Scientist: The nanobody covers a mostly helical surface on an RNA polymerase sigma-70 region 4 domain-containing protein from a Clostridia bacterium.

Target: MENIDRKNFKNLSLKIEKLVNENSLTYNQEKIIRLRYGIDNEKPASFKEMIKILKISPKELKKEINISDRKVFNLIKSKL

Starting binder: EVQLVESGGGLVQAGGSLRLSCVASGITVGGGVFAWYRQPPGNERDWVATIIMDSTYYADSVKGRFTVSRDNAKNTLYLQMNSLEPEDTATYYCWDFANDIWGQGTLVTVSS

This is the structural model for those sequences.
Amino acid sequence: MENIDRKNFKNLSLKIEKLVNENSLTYNQEKIIRLRYGIDNEKPASFKEMIKILKISPKELKKEINISDRKVFNLIKSKL
Amino acid sequence: EVQLVESGGGLVQAGGSLRLSCVASGITVGGGVFAWYRQPPGNERDWVATIIMDSTYYADSVKGRFTVSRDNAKNTLYLQMNSLEPEDTATYYCWDFANDIWGQGTLVTVSS
Repeated sequence: MENIDRKNFKNLSLKIEKLVNENSLTYNQEKIIRLRYGIDNEKPASFKEMIKILKISPKELKKEINISDRKVFNLIKSKL
Repeated sequence: EVQLVESGGGLVQAGGSLRLSCVASGITVGGGVFAWYRQPPGNERDWVATIIMDSTYYADSVKGRFTVSRDNAKNTLYLQMNSLEPEDTATYYCWDFANDIWGQGTLVTVSS
């Protein structure tokens, strides 16, 4: 596995983590973002992994992912 | 080293279509955050579209006409531009949020 891919993913995780720490999020929103963007882990969690960890239905997880991605987009947009 | 290289620009008539490519090296395009920006002649760069993981977001001026996609096998991002208008004339850039890296740009000229 290439060091460049691991470093680049880590850079994304660090930038997203900083944005998350600077903003008010619900416990569930923060948990989902941390899993999806690989904060605290070597890689982003898959949809199936997130279902197991969060113990929620696939339908509810899809809803939460959409909310989380929009929140991340809005945070990044302010830095653009 | 991370590089992004845009291509696919050119001269096109109003109402026409173009597909821009952004080939990445040193990173994978899957599972990340990337954006397309454009810089009209004599103006600032304007945000066009963002792809975040599996979600896409578009500026109001291009919504319904432009589509961002990924091709992981070719490590390439695409911007499909349909129903082009003269106001779409600009140099188009792709941007990697994680590394704050821009491509060199590809010029799109839409004639009336």

Numbering is sequential along each chain, with no antibody scheme. What does that surface offer?

Colleague: Hydrophobic target residues, including Leu12, Ile16, Tyr37, Phe73, Ile76 and Leu80, lie among charged ones such as Lys15, Arg36, Asp69 and Arg70. Every structure and outcome here is computed, with no experimental confirmation.

Scientist: With the starting binder as the reference, could p.Asp96Ser + p.Ala98Tyr weaken the interaction?

Colleague: Yes, it is predicted to weaken greatly. In CDR3, Ala98 rests on target Leu12, while Asp96 has no steady contact. The mutant cannot be placed confidently. Tyrosine may be too bulky, or Asp96 may support the loop.

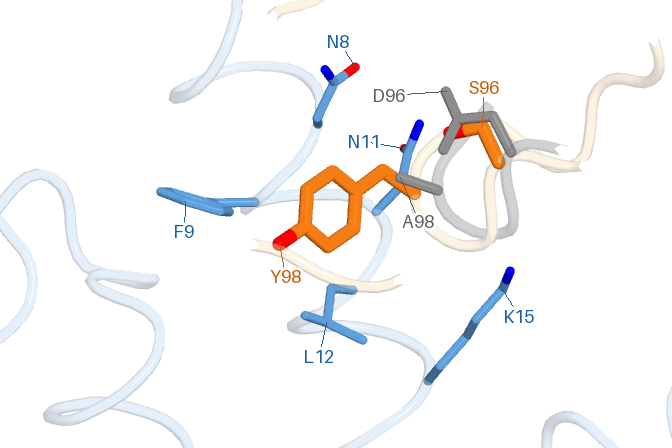
The site of p.Asp96Ser + p.Ala98Tyr, with old side chains gray, new ones orange and target residues, including Asn11 and Leu12, blue. Dashes in these pictures mark polar contacts in a single prediction; some don't hold up in repeat predictions, and the text doesn't count them.

Scientist: If the binder carried p.Ile52Leu, would binding get stronger?

Colleague: Yes, the prediction is stronger. This CDR2 side chain trades target Tyr37 for Asp69 and Val72, keeping Phe73. Leucine branches farther from the backbone, which may fit better. Binder Thr28 and Tyr57 gain hydrogen bonds, although Asp54 loses its salt bridge to target Arg36. This becomes the reference.

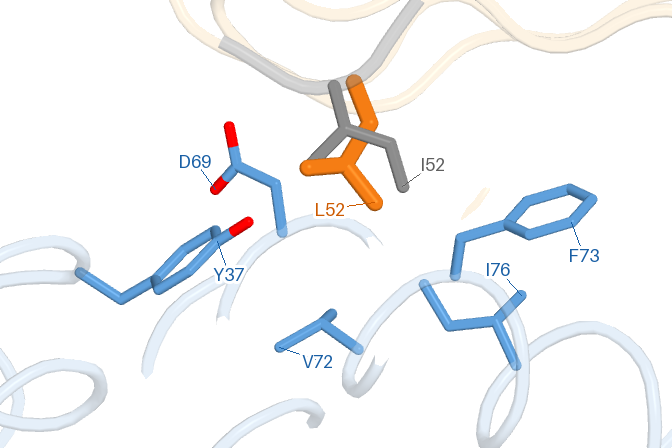
p.Ile52Leu beside target Tyr37, Asp69, Val72 and Phe73.

Scientist: What would you expect from p.Phe97Gln?

Colleague: Much weaker binding, probably. The CDR3 ring touches target Leu12, Lys15, Ile16 and Ile76. Glutamine keeps the backbone hydrogen bond to Lys15 and adds one to Ile76's backbone, but packs only against Ile76. Polar bonding apparently cannot replace the ring's hydrophobic cover.

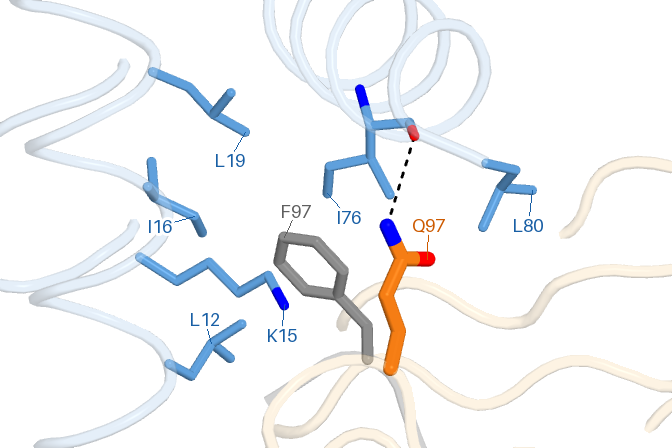
p.Phe97Gln among target Leu12, Lys15, Ile16 and Ile76.

Scientist: Is p.Met53Arg + p.Tyr57Val better, worse or a tie?

Colleague: Far worse, as modelled. In CDR2, Arg53 keeps methionine's packing and bonds to target Arg36's backbone, but brings like charges together. Val57 retains target Phe73 while losing tyrosine's packing on Arg70 and its bonds to the Asp69 and Arg70 backbone. Either change could be responsible.

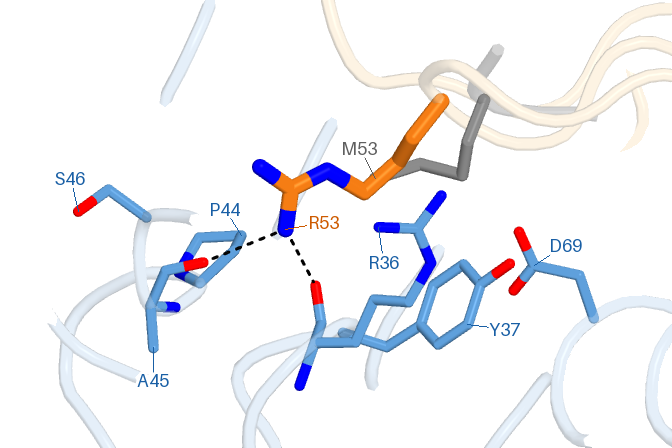
The p.Met53Arg replacement near target Arg36 and Tyr37.

Scientist: Is p.Leu52Arg likely to harm binding?

Colleague: Yes, severe harm is predicted. Leucine nestles against target Asp69, Val72 and Phe73, whereas arginine yields no reliable complex. A long, charged side chain presumably suits this largely hydrophobic spot poorly, despite the nearby aspartate.

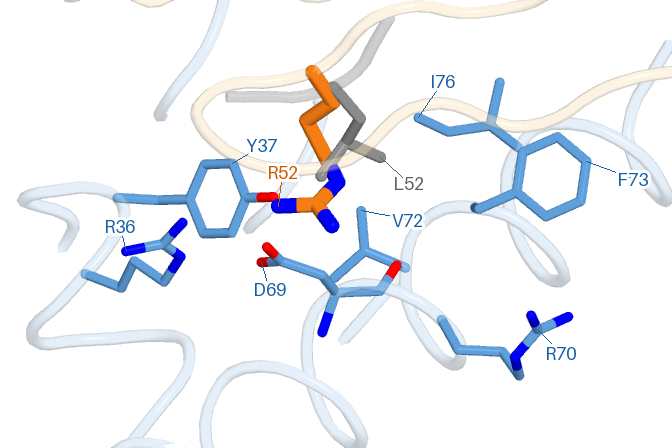
p.Leu52Arg laid onto the earlier design's pose, near target Asp69, Val72 and Phe73.

Scientist: Could p.Gly32Leu + p.Ala98Asp weaken the interaction?

Colleague: Yes, it is predicted to weaken it greatly. Gly32 in CDR1 grazes target Leu12, and Ala98 touches Asn11 and Leu12. No convincing arrangement emerges for the mutant. Added bulk or a charge beside that leucine could each be the cause.

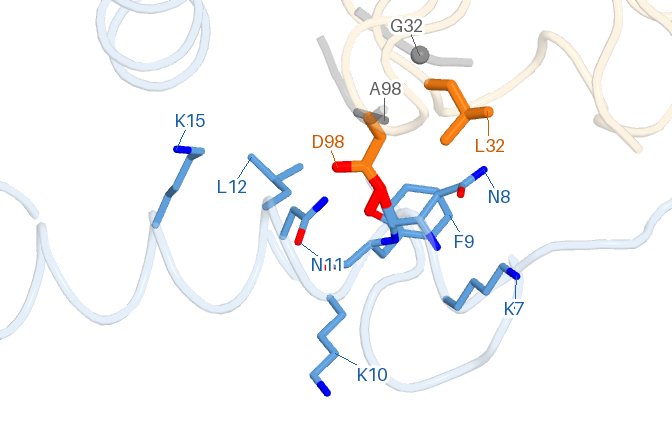
p.Gly32Leu + p.Ala98Asp around target Asn11 and Leu12.

Scientist: Would p.Thr28Ser strengthen binding?

Colleague: No, predicted binding stays about the same. This CDR1 position keeps its hydrogen bond to target Asp5, loses packing there and gains a backbone bond to Asn8. Threonine's methyl group seems dispensable, but the reference stays.

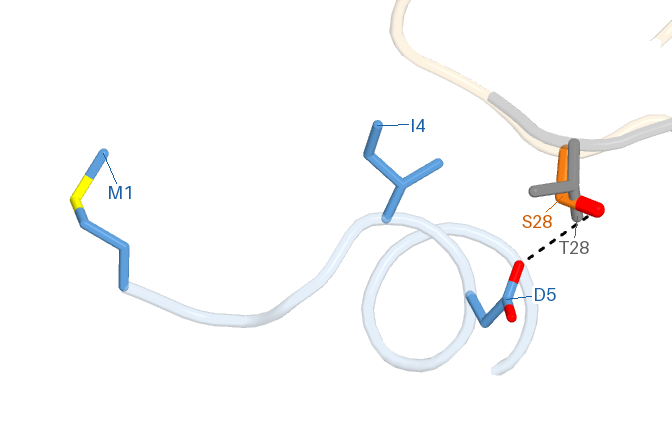
p.Thr28Ser beside target Ile4 and Asp5.

Scientist: What should I expect from p.Gly26Ser + p.Tyr57Leu?

Colleague: Expect much weaker binding. Ser26 in CDR1 loses glycine's backbone bond to target Asn8. Leu57 still meets target Arg70 and Phe73, but without tyrosine's hydrogen bonds or flat ring. Their separate effects are unknown.

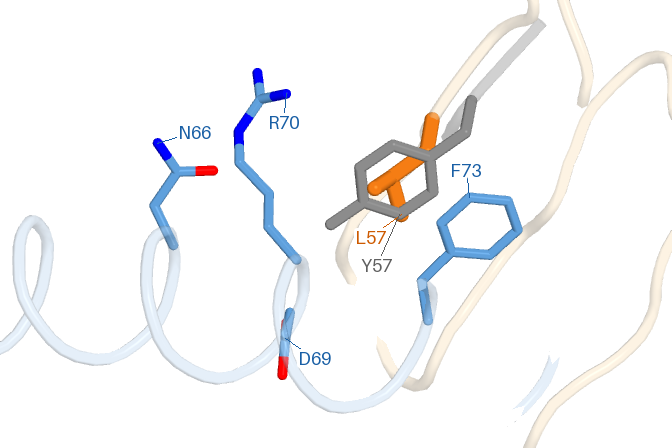
p.Tyr57Leu beside target Asp69, Arg70 and Phe73.

Scientist: How would you tag p.Phe97Asp?

Colleague: Far worse, by prediction. Aspartate forms a salt bridge with target Lys15 but gives up all the ring's packing. As with glutamine, a new polar interaction seems poor compensation for uncovering hydrophobic surface.

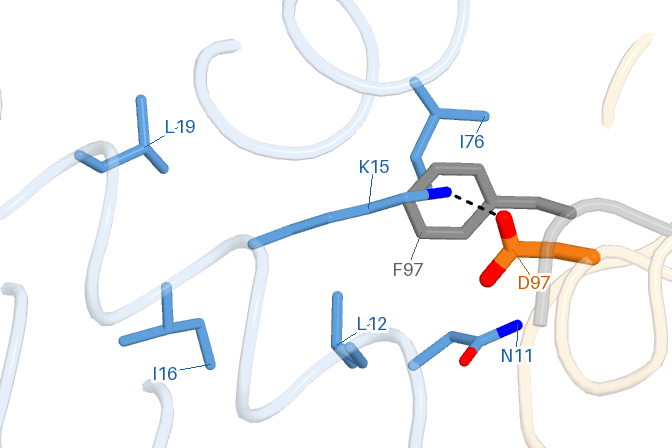
p.Phe97Asp near target Leu12, Lys15, Ile16 and Ile76.

Scientist: Is p.Leu52Met + p.Trp95Tyr likely to be harmful?

Colleague: Yes, it is expected to be harmful. Met52 keeps leucine's partners. In CDR3, the smaller Tyr95 retains target Leu80 but loses Ile76, and binder Phe97 loses target Ile16. Thinner packing may outweigh the salt bridges gained elsewhere.

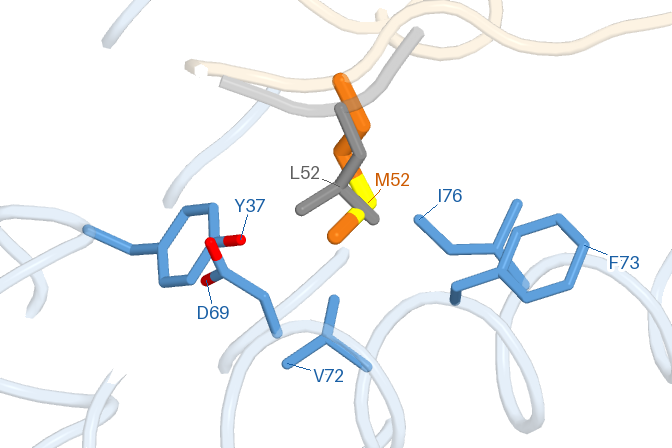
p.Leu52Met against target Asp69, Val72 and Phe73.

Scientist: Could p.Val33Ile + p.Tyr57Phe weaken the interaction?

Colleague: Unlikely; the prediction has it strengthening. Ile33 in CDR1 keeps target Leu12 and Ile76, and its extra carbon brings target Tyr37 within reach. Phe57 stays against target Arg70 and Phe73 without the hydroxyl's bonds. Better hydrophobic filling is plausible, though neither replacement alone can claim the gain. Both enter the reference.

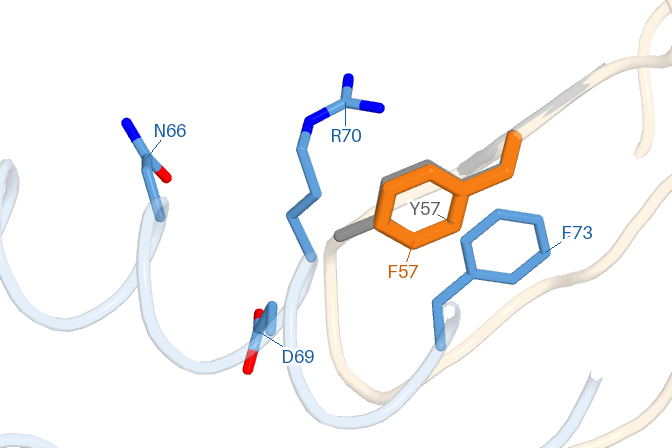
p.Tyr57Phe beside target Arg70 and Phe73.

Scientist: If the binder carried p.Asp54Gln + p.Ala98Trp, would it bind more strongly?

Colleague: No, modelled binding is far weaker. Gln54 in CDR2 hydrogen-bonds to target Arg36, which aspartate only brushes. Trp98 keeps target Leu12 and trades Asn11 for Asn8 and Phe9, while binder Ile33 and Phe97 both lose Leu12. The large ring may push its neighbors away.

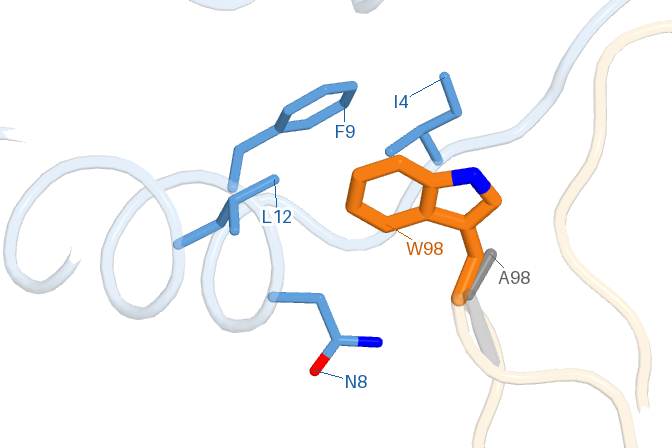
p.Ala98Trp near target Asn8, Phe9 and Leu12, with the old binder laid onto the new pose.

Scientist: What would you expect from p.Met53Leu?

Colleague: Roughly unchanged binding, probably. Leucine lies against target Arg36 and Tyr37 as methionine does, so either hydrophobic shape appears adequate. The reference keeps methionine.

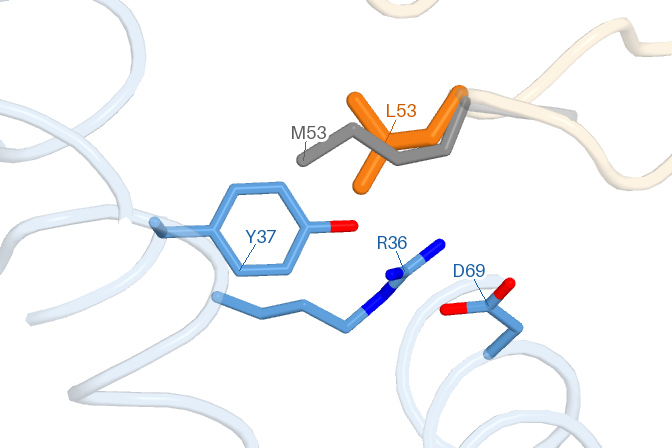
p.Met53Leu against target Arg36 and Tyr37.

Scientist: Better, worse or a tie for p.Leu52Ile + p.Phe57Tyr?

Colleague: Worse, as computed. Both residues keep their packing partners, and Tyr57 regains a bond to target Arg70's backbone, so the contacts do not explain the drop. It does agree with the earlier preference for Leu52.

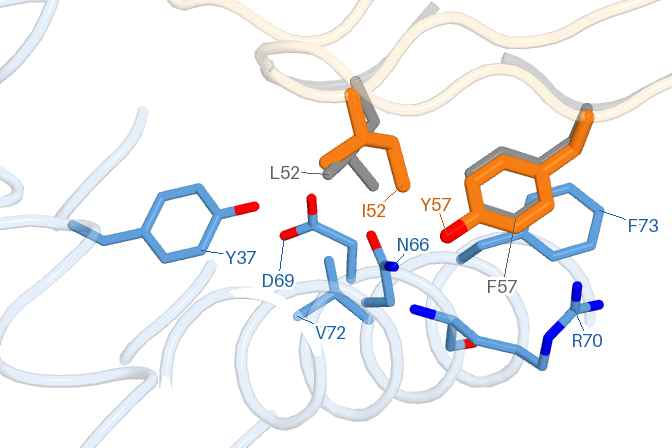
p.Leu52Ile + p.Phe57Tyr near target Asp69, Arg70, Val72 and Phe73.

Scientist: Is p.Thr50Phe + p.Phe57Met likely to hurt?

Colleague: Yes, harm is predicted. In CDR2, Phe50 adds target Ile76 to threonine's contact with Phe73, and Met57 adds target Asp69, but binder Ile33 loses target Tyr37. Crowding or the missing ring at 57 might offset the extra contacts.

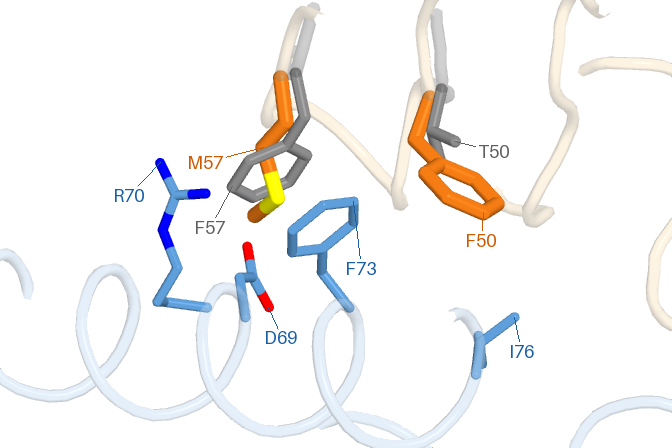
p.Thr50Phe + p.Phe57Met around target Arg70, Phe73 and Ile76.

Scientist: Could p.Met53Lys + p.Thr56Leu weaken the interaction?

Colleague: Unlikely; it is predicted to strengthen it. Lys53 preserves packing against target Arg36 and Tyr37 and adds a hydrogen bond to Arg36's backbone. Position 56 in CDR2 has no steady contact either way. The bond may help, but Arg53 also makes it in a poorly faring mutant, and an indirect effect of Leu56 remains possible. This becomes the reference.

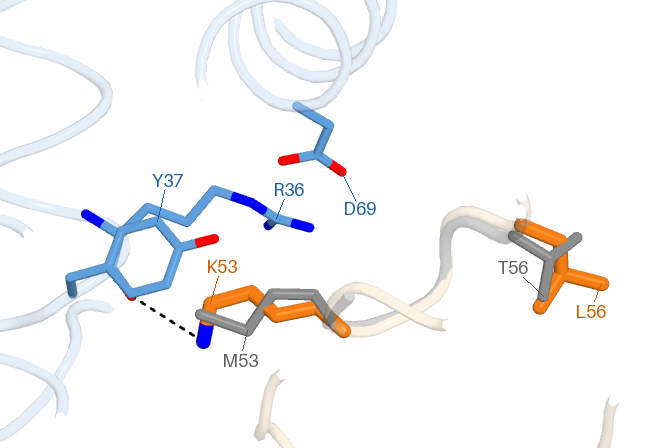
p.Met53Lys + p.Thr56Leu near target Arg36 and Tyr37.

Scientist: Would p.Gly31Met + p.Phe57Trp strengthen binding?

Colleague: No, predicted binding weakens instead. Met31 in CDR1 only skims target Phe9 and Leu12, little more than glycine does. Trp57 keeps the same partners, while Lys53 loses its bond to target Arg36. The added bulk may shift the fit.

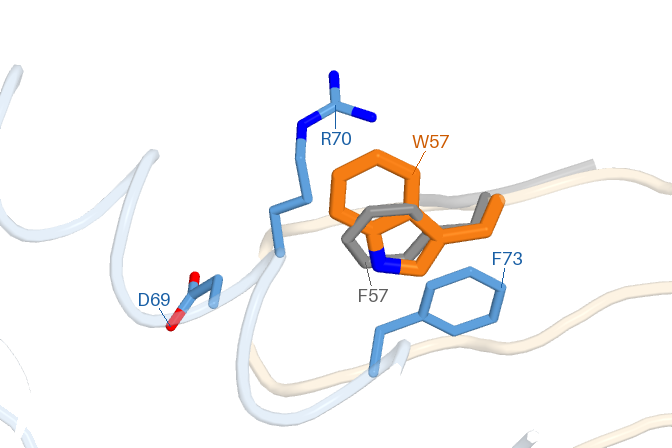
p.Phe57Trp beside target Arg70 and Phe73.

Scientist: Which design comes out best overall?

Colleague: The one carrying p.Val33Ile + p.Ile52Leu + p.Met53Lys + p.Thr56Leu + p.Tyr57Phe. It is predicted to bind far better than the start, with a confidently modelled interface.

Final binder: EVQLVESGGGLVQAGGSLRLSCVASGITVGGGIFAWYRQPPGNERDWVATILKDSLFYADSVKGRFTVSRDNAKNTLYLQMNSLEPEDTATYYCWDFANDIWGQGTLVTVSS

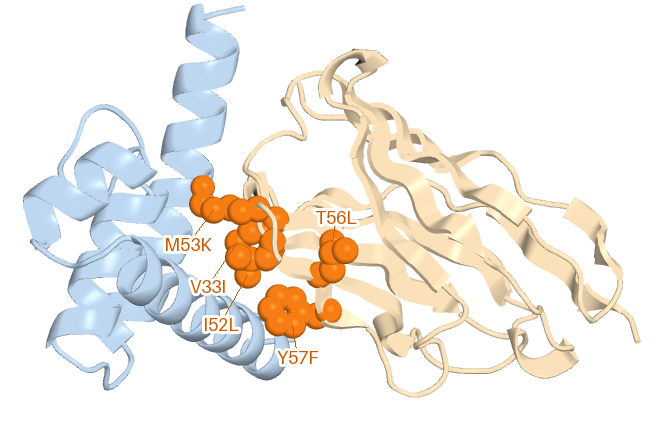
The final complex, with the target pale blue, the binder pale orange and side chains differing from the start as orange spheres.

Scientist: What does this target want from a binder?

Colleague: The predictions favor well-fitted hydrophobic side chains. Binder Phe97 covers target Leu12, Ile16 and Ile76, and Leu52 meets target Val72 and Phe73; these have the clearest support from single replacements. On evidence from paired replacements, they also favor Trp95 over target Ile76 and Leu80, Ile33 reaching target Tyr37, and Phe57 against target Arg70 and Phe73. Position 53 suits a side chain that can lie along target Arg36 and Tyr37, with lysine adding a bond to the target backbone.

They disfavor polar replacements at binder position 97 and arginine at 52, even with an opposite charge nearby. Less certainly, they favor keeping binder positions 31, 32, 50 and 98 small, and avoiding trades of hydrophobic packing for salt bridges or hydrogen bonds.